The target is the ribonuclease P protein component from Enterococcaceae.

Target sequence: MKKAYRIKKEKEFQQIIENKQSFANRNFIVYVYESPENTHFRVGLSVGKKVGNAVTRNYVKRLIRTSLYDMKGMIQPNYNIVLIARPQVINLSLEEVKKNIVHVFKLANLMK

Starting nanobody, numbered sequentially along its chain: EVQLVESGGGLVQAGGSLRLSCVASGIITDETILAWYRQPPGNERDWVATIIVDMTLYADSVKGRFTVSRDNAKNTLYLQMNSLEPEDTATYYCWDVRSDIWGQGTLVTVSS

Computed backbone of the complex, before any changes:
Amino acid sequence: MKKAYRIKKEKEFQQIIENKQSFANRNFIVYVYESPENTHFRVGLSVGKKVGNAVTRNYVKRLIRTSLYDMKGMIQPNYNIVLIARPQVINLSLEEVKKNIVHVFKLANLMK
Amino acid sequence: EVQLVESGGGLVQAGGSLRLSCVASGIITDETILAWYRQPPGNERDWVATIIVDMTLYADSVKGRFTVSRDNAKNTLYLQMNSLEPEDTATYYCWDVRSDIWGQGTLVTVSS
Repeated sequence: MKKAYRIKKEKEFQQIIENKQSFANRNFIVYVYESPENTHFRVGLSVGKKVGNAVTRNYVKRLIRTSLYDMKGMIQPNYNIVLIARPQVINLSLEEVKKNIVHVFKLANLMK
Repeated sequence: EVQLVESGGGLVQAGGSLRLSCVASGIITDETILAWYRQPPGNERDWVATIIVDMTLYADSVKGRFTVSRDNAKNTLYLQMNSLEPEDTATYYCWDVRSDIWGQGTLVTVSS
């Protein structure tokens, strides 16, 4: 996942969360913020301690980033997103992570 | 409804430290989004810090000096404030983002 797609500034994360537009499934919560100036979507990830130790959390983050990279052309460009992994993701395969991200992104109207 | 009660404010000299607490009447989980705001005298409320899952977010003016944390077992949000400056003088509020519930505030005065 290229750095240009990552949300860097903490104020931007806060703005997305304050918007209170959230959608969830069993494995993910997503907060959305419409950003008309974007040429592509931007995303911040959060993986909590209940998922596991630091090694496990970094692994889960890598699965999510790989999934988002594989589907980047299918995601609406005009959004800034905070994507939160719920503890149940710990045992998901890459394909299951992709499927669950697509599902929650459809709920949030983030898929093209 | 959730009630939030802040404490730990007071008078402190510049360069000093304080720890604020915010106790929630309801259960706090990792998915609960909690934030600290402050209102300087005669001014609007400004965002200070947010905690969601494993992610901590800070306003630029406090980054490196303030630390937000929580103890879910005690239903308590904390703000550790180090290297306090006179411009940190404000009433500090905790906020439960999803319920839109604010505490009553605790006054912090930083003297030169």

All structures and effects on binding described here are computed, and none has been measured.

## Y58M

Binder Tyr58, in CDR2, forms a backbone hydrogen bond with target Glu10. The Y58M mutant is expected to bind about as well as the starting design, which remains the baseline. Met58 only grazes Glu10, suggesting that neither the hydrogen bond nor the aromatic ring contributes much.

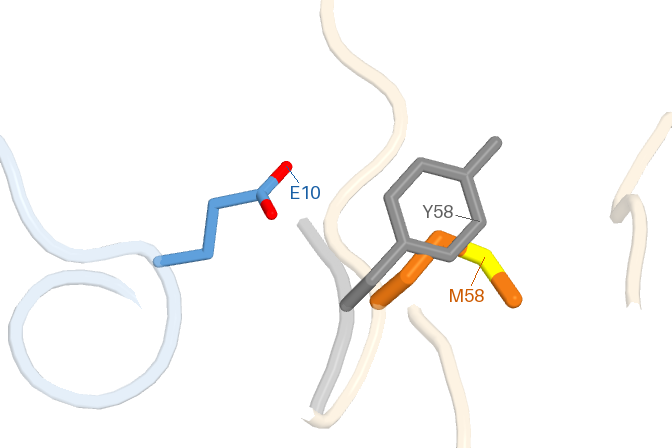
Y58M is shown with target Glu10, with the old side chain in gray, the new one in orange and the target in blue. Each close-up shows one of several predicted models, with close polar atoms joined by dashes; the text counts only contacts that most of the models share.

## D30S and L57K

Binder Asp30, in CDR1, rests against target Lys50, while Leu57, in CDR2, lies on the target helix bearing Glu10 and Phe13. With D30S and L57K, the nanobody is expected to be a much weaker binder. Its position on the target cannot be modelled reliably. A charge beside the nonpolar Phe13 ring may be costly, although the two mutations are not separated.

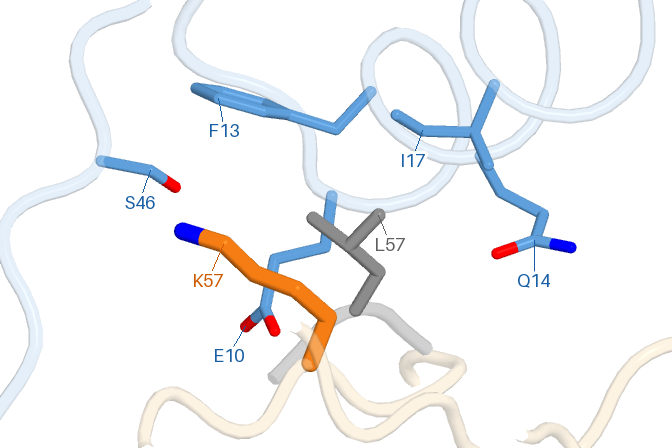
L57K is shown with target Glu10, Phe13, Gln14, Ile17 and Ser46.

## V53I and D54E

V53I and D54E each add a carbon to a CDR2 side chain. Binder Val53 hardly reaches the target, whereas Asp54 hydrogen-bonds to target Ser46 and touches Val47 and Gly48. This mutant is expected to be a stronger binder and becomes the baseline.

Ile53 now meets target Ile29 and Ile84. Glu54 lies along the target's Gly48 to Lys50 segment and hydrogen-bonds to the backbone of Lys49 and Lys50. The extra reach plausibly improves both nonpolar packing and access to backbone amides, but neither mutation can be credited alone. Other contacts also change, including the loss of a salt bridge between binder Asp100 and target Lys20.

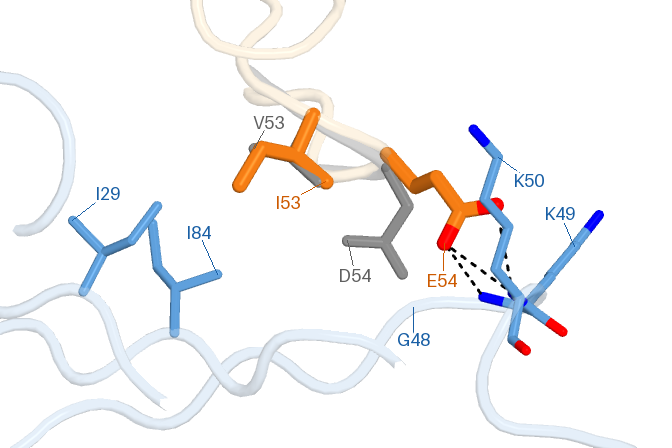
V53I and D54E are shown with target Ile29, Gly48, Lys49, Lys50 and Ile84, with the old binder overlaid on the new pose.

## I53A

I53A shortens binder Ile53, which contacts the target strand residues Ile29 and Ile84. The result is expected to be a weaker binder, so Ile53 stays. Ala53 makes no lasting target contact, and binder Glu31 also loses touch with Ile29. A methyl group appears too short to cover this nonpolar patch.

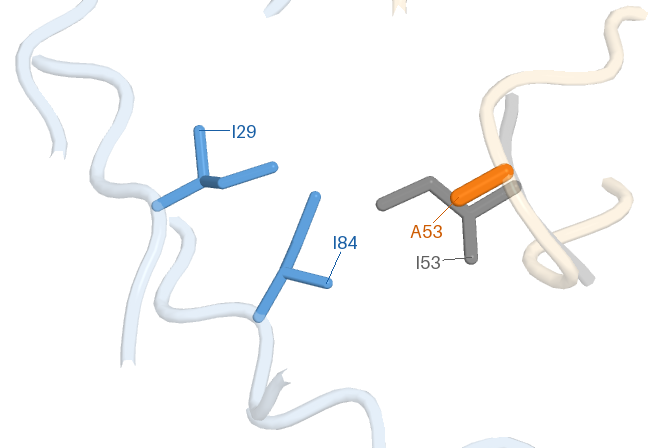
I53A is shown with target Ile29 and Ile84.

## E31W and I52F

Binder Glu31, in CDR1, touches target Ile29 and forms a salt bridge with Arg86. Binder Ile52, in CDR2, sits against target Tyr31 and Ile84. Combining E31W with I52F is expected to give a far weaker binder than the baseline.

Both aromatic residues keep the packing partners of their predecessors, but the salt bridge disappears, and binder Met55 leaves target Phe13 and Ser46. The lost charge pair, crowding by the larger rings, or both could be responsible.

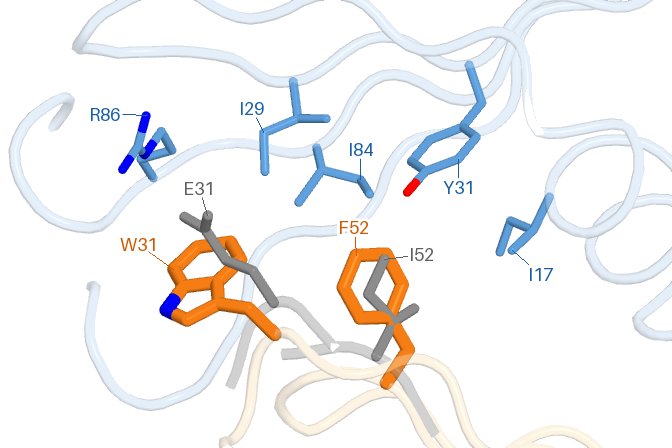
E31W and I52F are shown with target Ile17, Ile29, Tyr31, Ile84 and Arg86.

## I53L and L57W

I53L changes the branching of the binder residue on target Ile29 and Ile84, and L57W enlarges the one on target Glu10, Phe13 and Gln14. A much weaker binder is expected, and the prediction settles on no dependable arrangement. Tryptophan may be too bulky for its place against the helix, though I53L could also contribute.

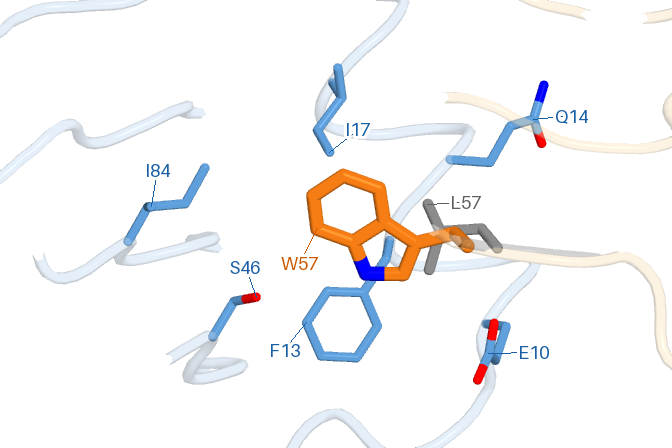
L57W is shown with target Glu10, Phe13, Gln14, Ile17, Ser46 and Ile84.

## L57F and R98F

L57F replaces the binder leucine on target Glu10, Phe13 and Gln14, while R98F replaces a CDR3 arginine that hydrogen-bonds to target Ser22. This mutant is expected to be a substantially weaker binder. The complex is too uncertain for new contacts to be assigned, so a poorly fitting ring at either position remains possible.

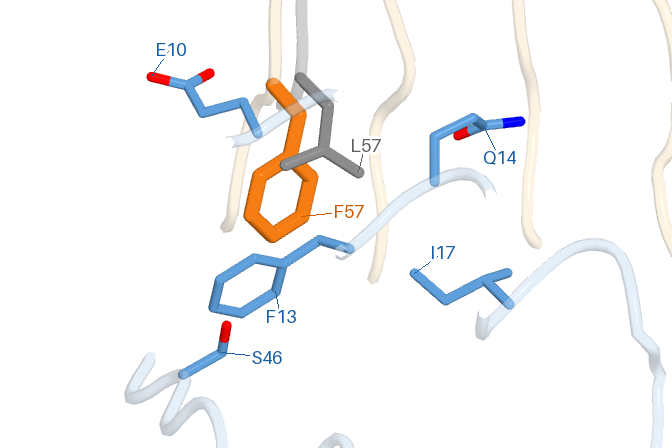
L57F is shown with target Glu10, Phe13, Gln14, Ile17 and Ser46.

## L57F and V97I

Here the helix-facing L57F is paired with V97I. Binder Val97, in CDR3, touches target Glu18 and Lys20 and has a backbone hydrogen bond with the latter. The pair is expected to produce a much weaker binder.

Phe57 retains target Glu10 and Phe13 but loses Gln14, and Ile97 retains only Lys20. Binder Met55 also comes away from Phe13, hinting that the rigid ring disturbs neighboring side chains. The share due to V97I is unknown.

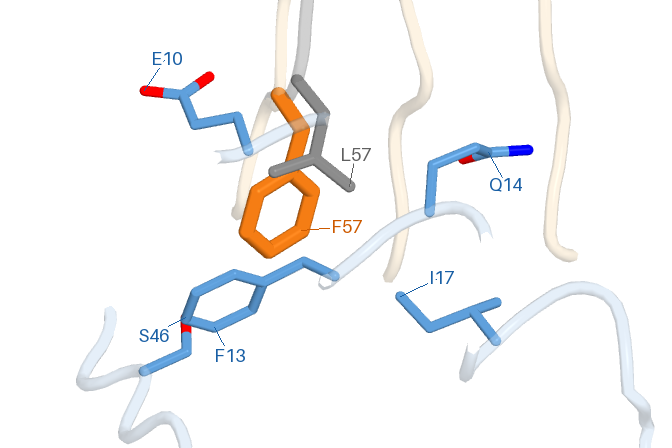
L57F in this mutant is drawn beside target Glu10, Phe13, Gln14, Ile17 and Ser46.

## L57N

L57N exchanges binder Leu57, which contacts target Glu10, Phe13 and Gln14, for a polar residue of similar size. The mutant is expected to be a far weaker binder, and no reliable binding geometry emerges. This single mutation isolates position 57 and suggests that size is not enough: an amide is probably a poor substitute for hydrocarbon against Phe13.

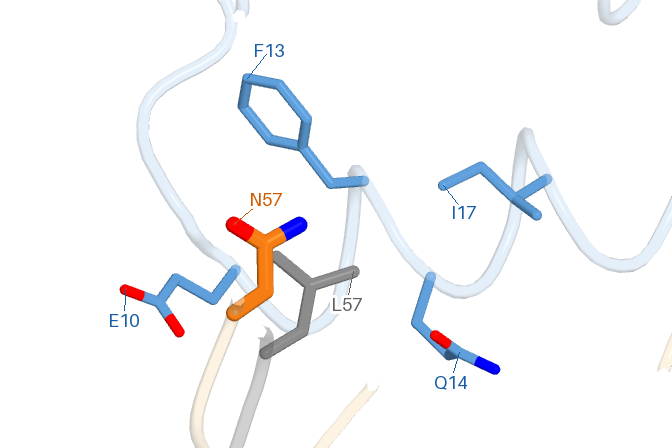
L57N is shown with target Glu10, Phe13, Gln14 and Ile17.

## I33V and L57F

I33V trims binder Ile33, a CDR1 residue lying on target Ile17 and Tyr31, and L57F places a ring where leucine meets the target helix. Together they are expected to yield a markedly weaker binder.

Val33 no longer reaches Tyr31, Phe57 loses target Gln14, and binder Met55 again leaves target Phe13. A restored salt bridge from binder Asp100 to target Lys20 does not compensate. The repeated pattern suggests that phenylalanine fits poorly, although it has not been tested alone.

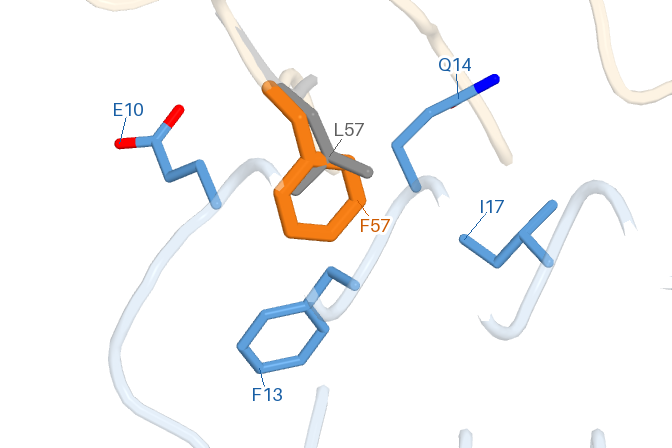
L57F is shown with target Glu10, Phe13, Gln14 and Ile17.

## R98T

R98T substitutes a short, neutral side chain for binder Arg98, which hydrogen-bonds to target Ser22. The mutant is expected to be a stronger binder, and R98T joins V53I and D54E in the baseline.

Thr98 merely brushes target Lys20, so its own contacts do not explain the gain. Elsewhere, binder Tyr37 regains a hydrogen bond to target Gln14, binder Thr50 switches its hydrogen bond from Gln14 to Glu18, and binder Ile52 returns to target Ile17. Removing a long, positive side chain near Lys20 may relieve repulsion and let the interface settle.

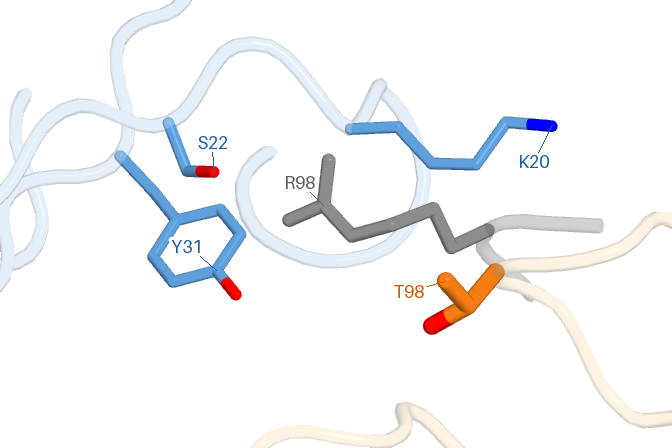
R98T is shown with target Lys20, Ser22 and Tyr31.

## I33L and I52Q

Binder Ile33 and Ile52 now both cover target Ile17 and Tyr31. The mutant carrying I33L and I52Q is expected to be a much weaker binder than the new baseline. Leu33 keeps only Ile17, while Gln52 keeps only Tyr31 and hydrogen-bonds to it. Binder Ile53 also loses target Ile84. The added polar contact apparently cannot repay the reduced nonpolar coverage, to which either mutation may contribute.

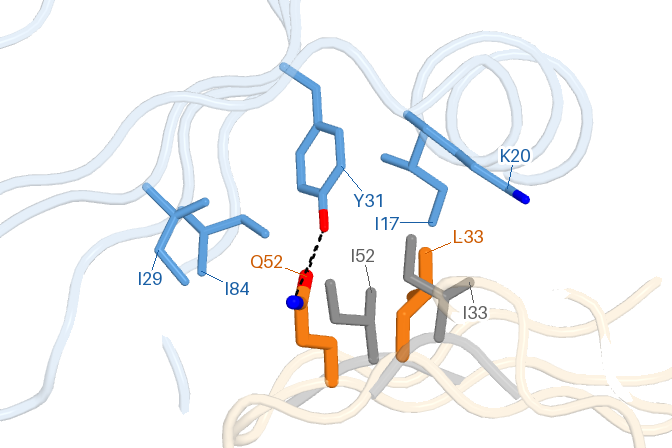
I33L and I52Q are shown with target Ile17, Lys20, Ile29, Tyr31 and Ile84.

## I52L

I52L moves the branch point of the binder side chain on target Ile17 and Tyr31. Binding is expected to be essentially unchanged, and the baseline keeps Ile52. Leu52 touches the same residues, although hydrogen bonds from binder Tyr37 and Thr50 change. Matching size and hydrophobicity probably explain the tolerance.

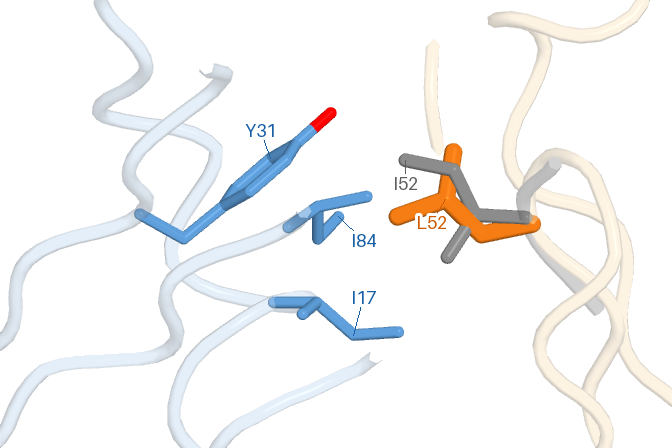
I52L is shown with target Ile17, Tyr31 and Ile84.

## L57S and Y58S

L57S and Y58S shrink adjacent binder residues, the first lying on target Glu10, Phe13 and Gln14 and the second making a backbone hydrogen bond with Glu10. A far weaker binder is expected, with no well-defined placement on the target. Given the L57N and Y58M results, loss of the nonpolar leucine is the likelier cause, but an effect of Ser58 is not excluded.

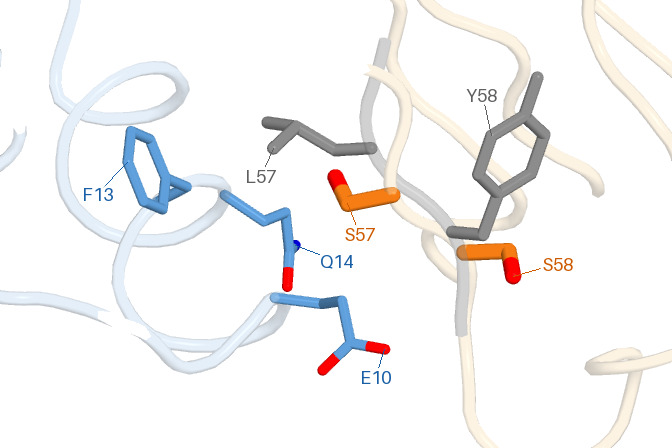
L57S and Y58S are shown with target Glu10, Phe13 and Gln14.

## D30M and I52Y

In the baseline, binder Asp30 forms a salt bridge with target Lys50, and binder Ile52 contacts target Ile17 and Tyr31. With D30M and I52Y, the design is expected to be a much weaker binder.

The nanobody shifts, leaving Met30 without a stable partner and placing Tyr52 against target Val55, Asn58, Tyr59 and Arg62. Binder Glu31 and Ile33 lose target Arg86 and Ile17, respectively. An oversized ring, the missing charge at position 30, or both may destabilize the original arrangement.

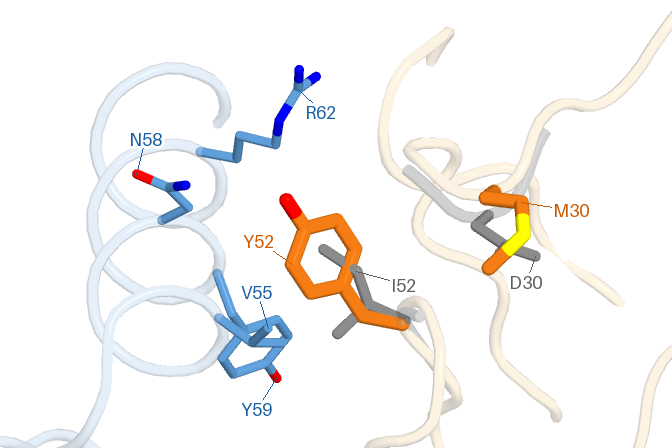
D30M and I52Y are shown with target Val55, Asn58, Tyr59 and Arg62, with the old binder overlaid on the new pose.

## I52L and W95K

I52L, at the contact with target Ile17 and Tyr31, is combined with W95K in CDR3, where binder Trp95 only skims target Glu18. This mutant is expected to be a stronger binder, and both mutations are kept.

Leu52 preserves both partners, Lys95 has no persistent target contact, and binder Trp47 loses target Glu10. Because I52L alone makes little difference on the same baseline, the gain points to W95K, alone or in concert with Leu52. Direct contacts do not explain it, though longer-range attraction to Glu18 is possible.

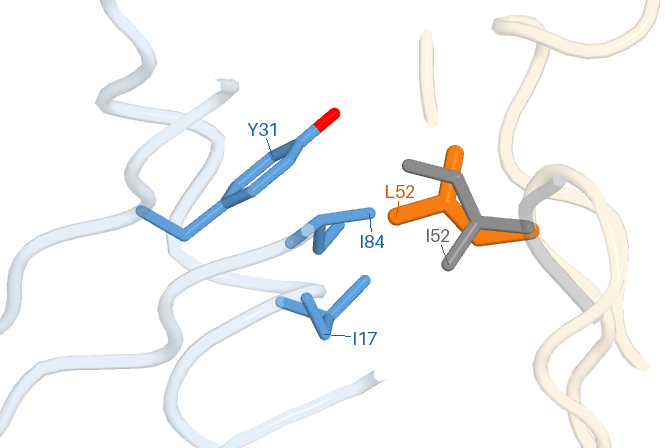
I52L in this mutant is drawn beside target Ile17, Tyr31 and Ile84.

## The final design and the target's preferences

The best design carries I52L, V53I, D54E, W95K and R98T. It is expected to be a much stronger binder than the starting nanobody, and its interface is predicted with confidence.

Final sequence: EVQLVESGGGLVQAGGSLRLSCVASGIITDETILAWYRQPPGNERDWVATILIEMTLYADSVKGRFTVSRDNAKNTLYLQMNSLEPEDTATYYCKDVTSDIWGQGTLVTVSS

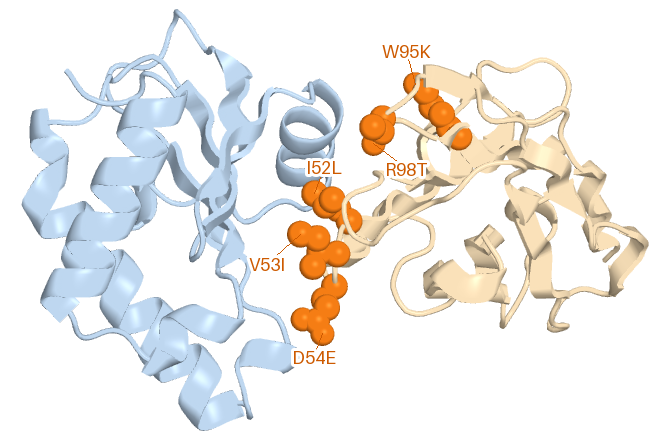
The whole final complex is shown with the target in pale blue, the binder in pale orange and the side chains that differ from the start as orange spheres.

The predictions favor a core of medium-sized aliphatic side chains on the binder. Leu57 covers target Glu10, Phe13 and Gln14, and every mutant that replaces it is expected to bind far more weakly. Binder Ile33 and either isoleucine or leucine at 52 cover target Ile17 and Tyr31, while position 53 favors isoleucine over alanine for reaching target Ile84. Binder Met55, which is not varied, meets target Phe13, Ile17 and Val82.

Around this core, the modelled interface places binder Asp30 at target Lys50, binder Glu31 at target Arg86, and binder Glu54 at the backbone of target Lys49 and Lys50. Binder Tyr37, Trp47, Thr50 and Lys63 line the target helix from Glu10 to Glu18, though their importance is untested, and binder Val97 holds target Lys20. At the CDR3 edge, threonine at 98 and lysine at 95 are favored despite little direct contact.

The predictions argue against polar or aromatic residues at 52 and 57, a very small residue at 53, and removal of the acids at 30 and 31. Among these, only L57N and I53A are tested singly, so the remaining cautions rest on paired mutations.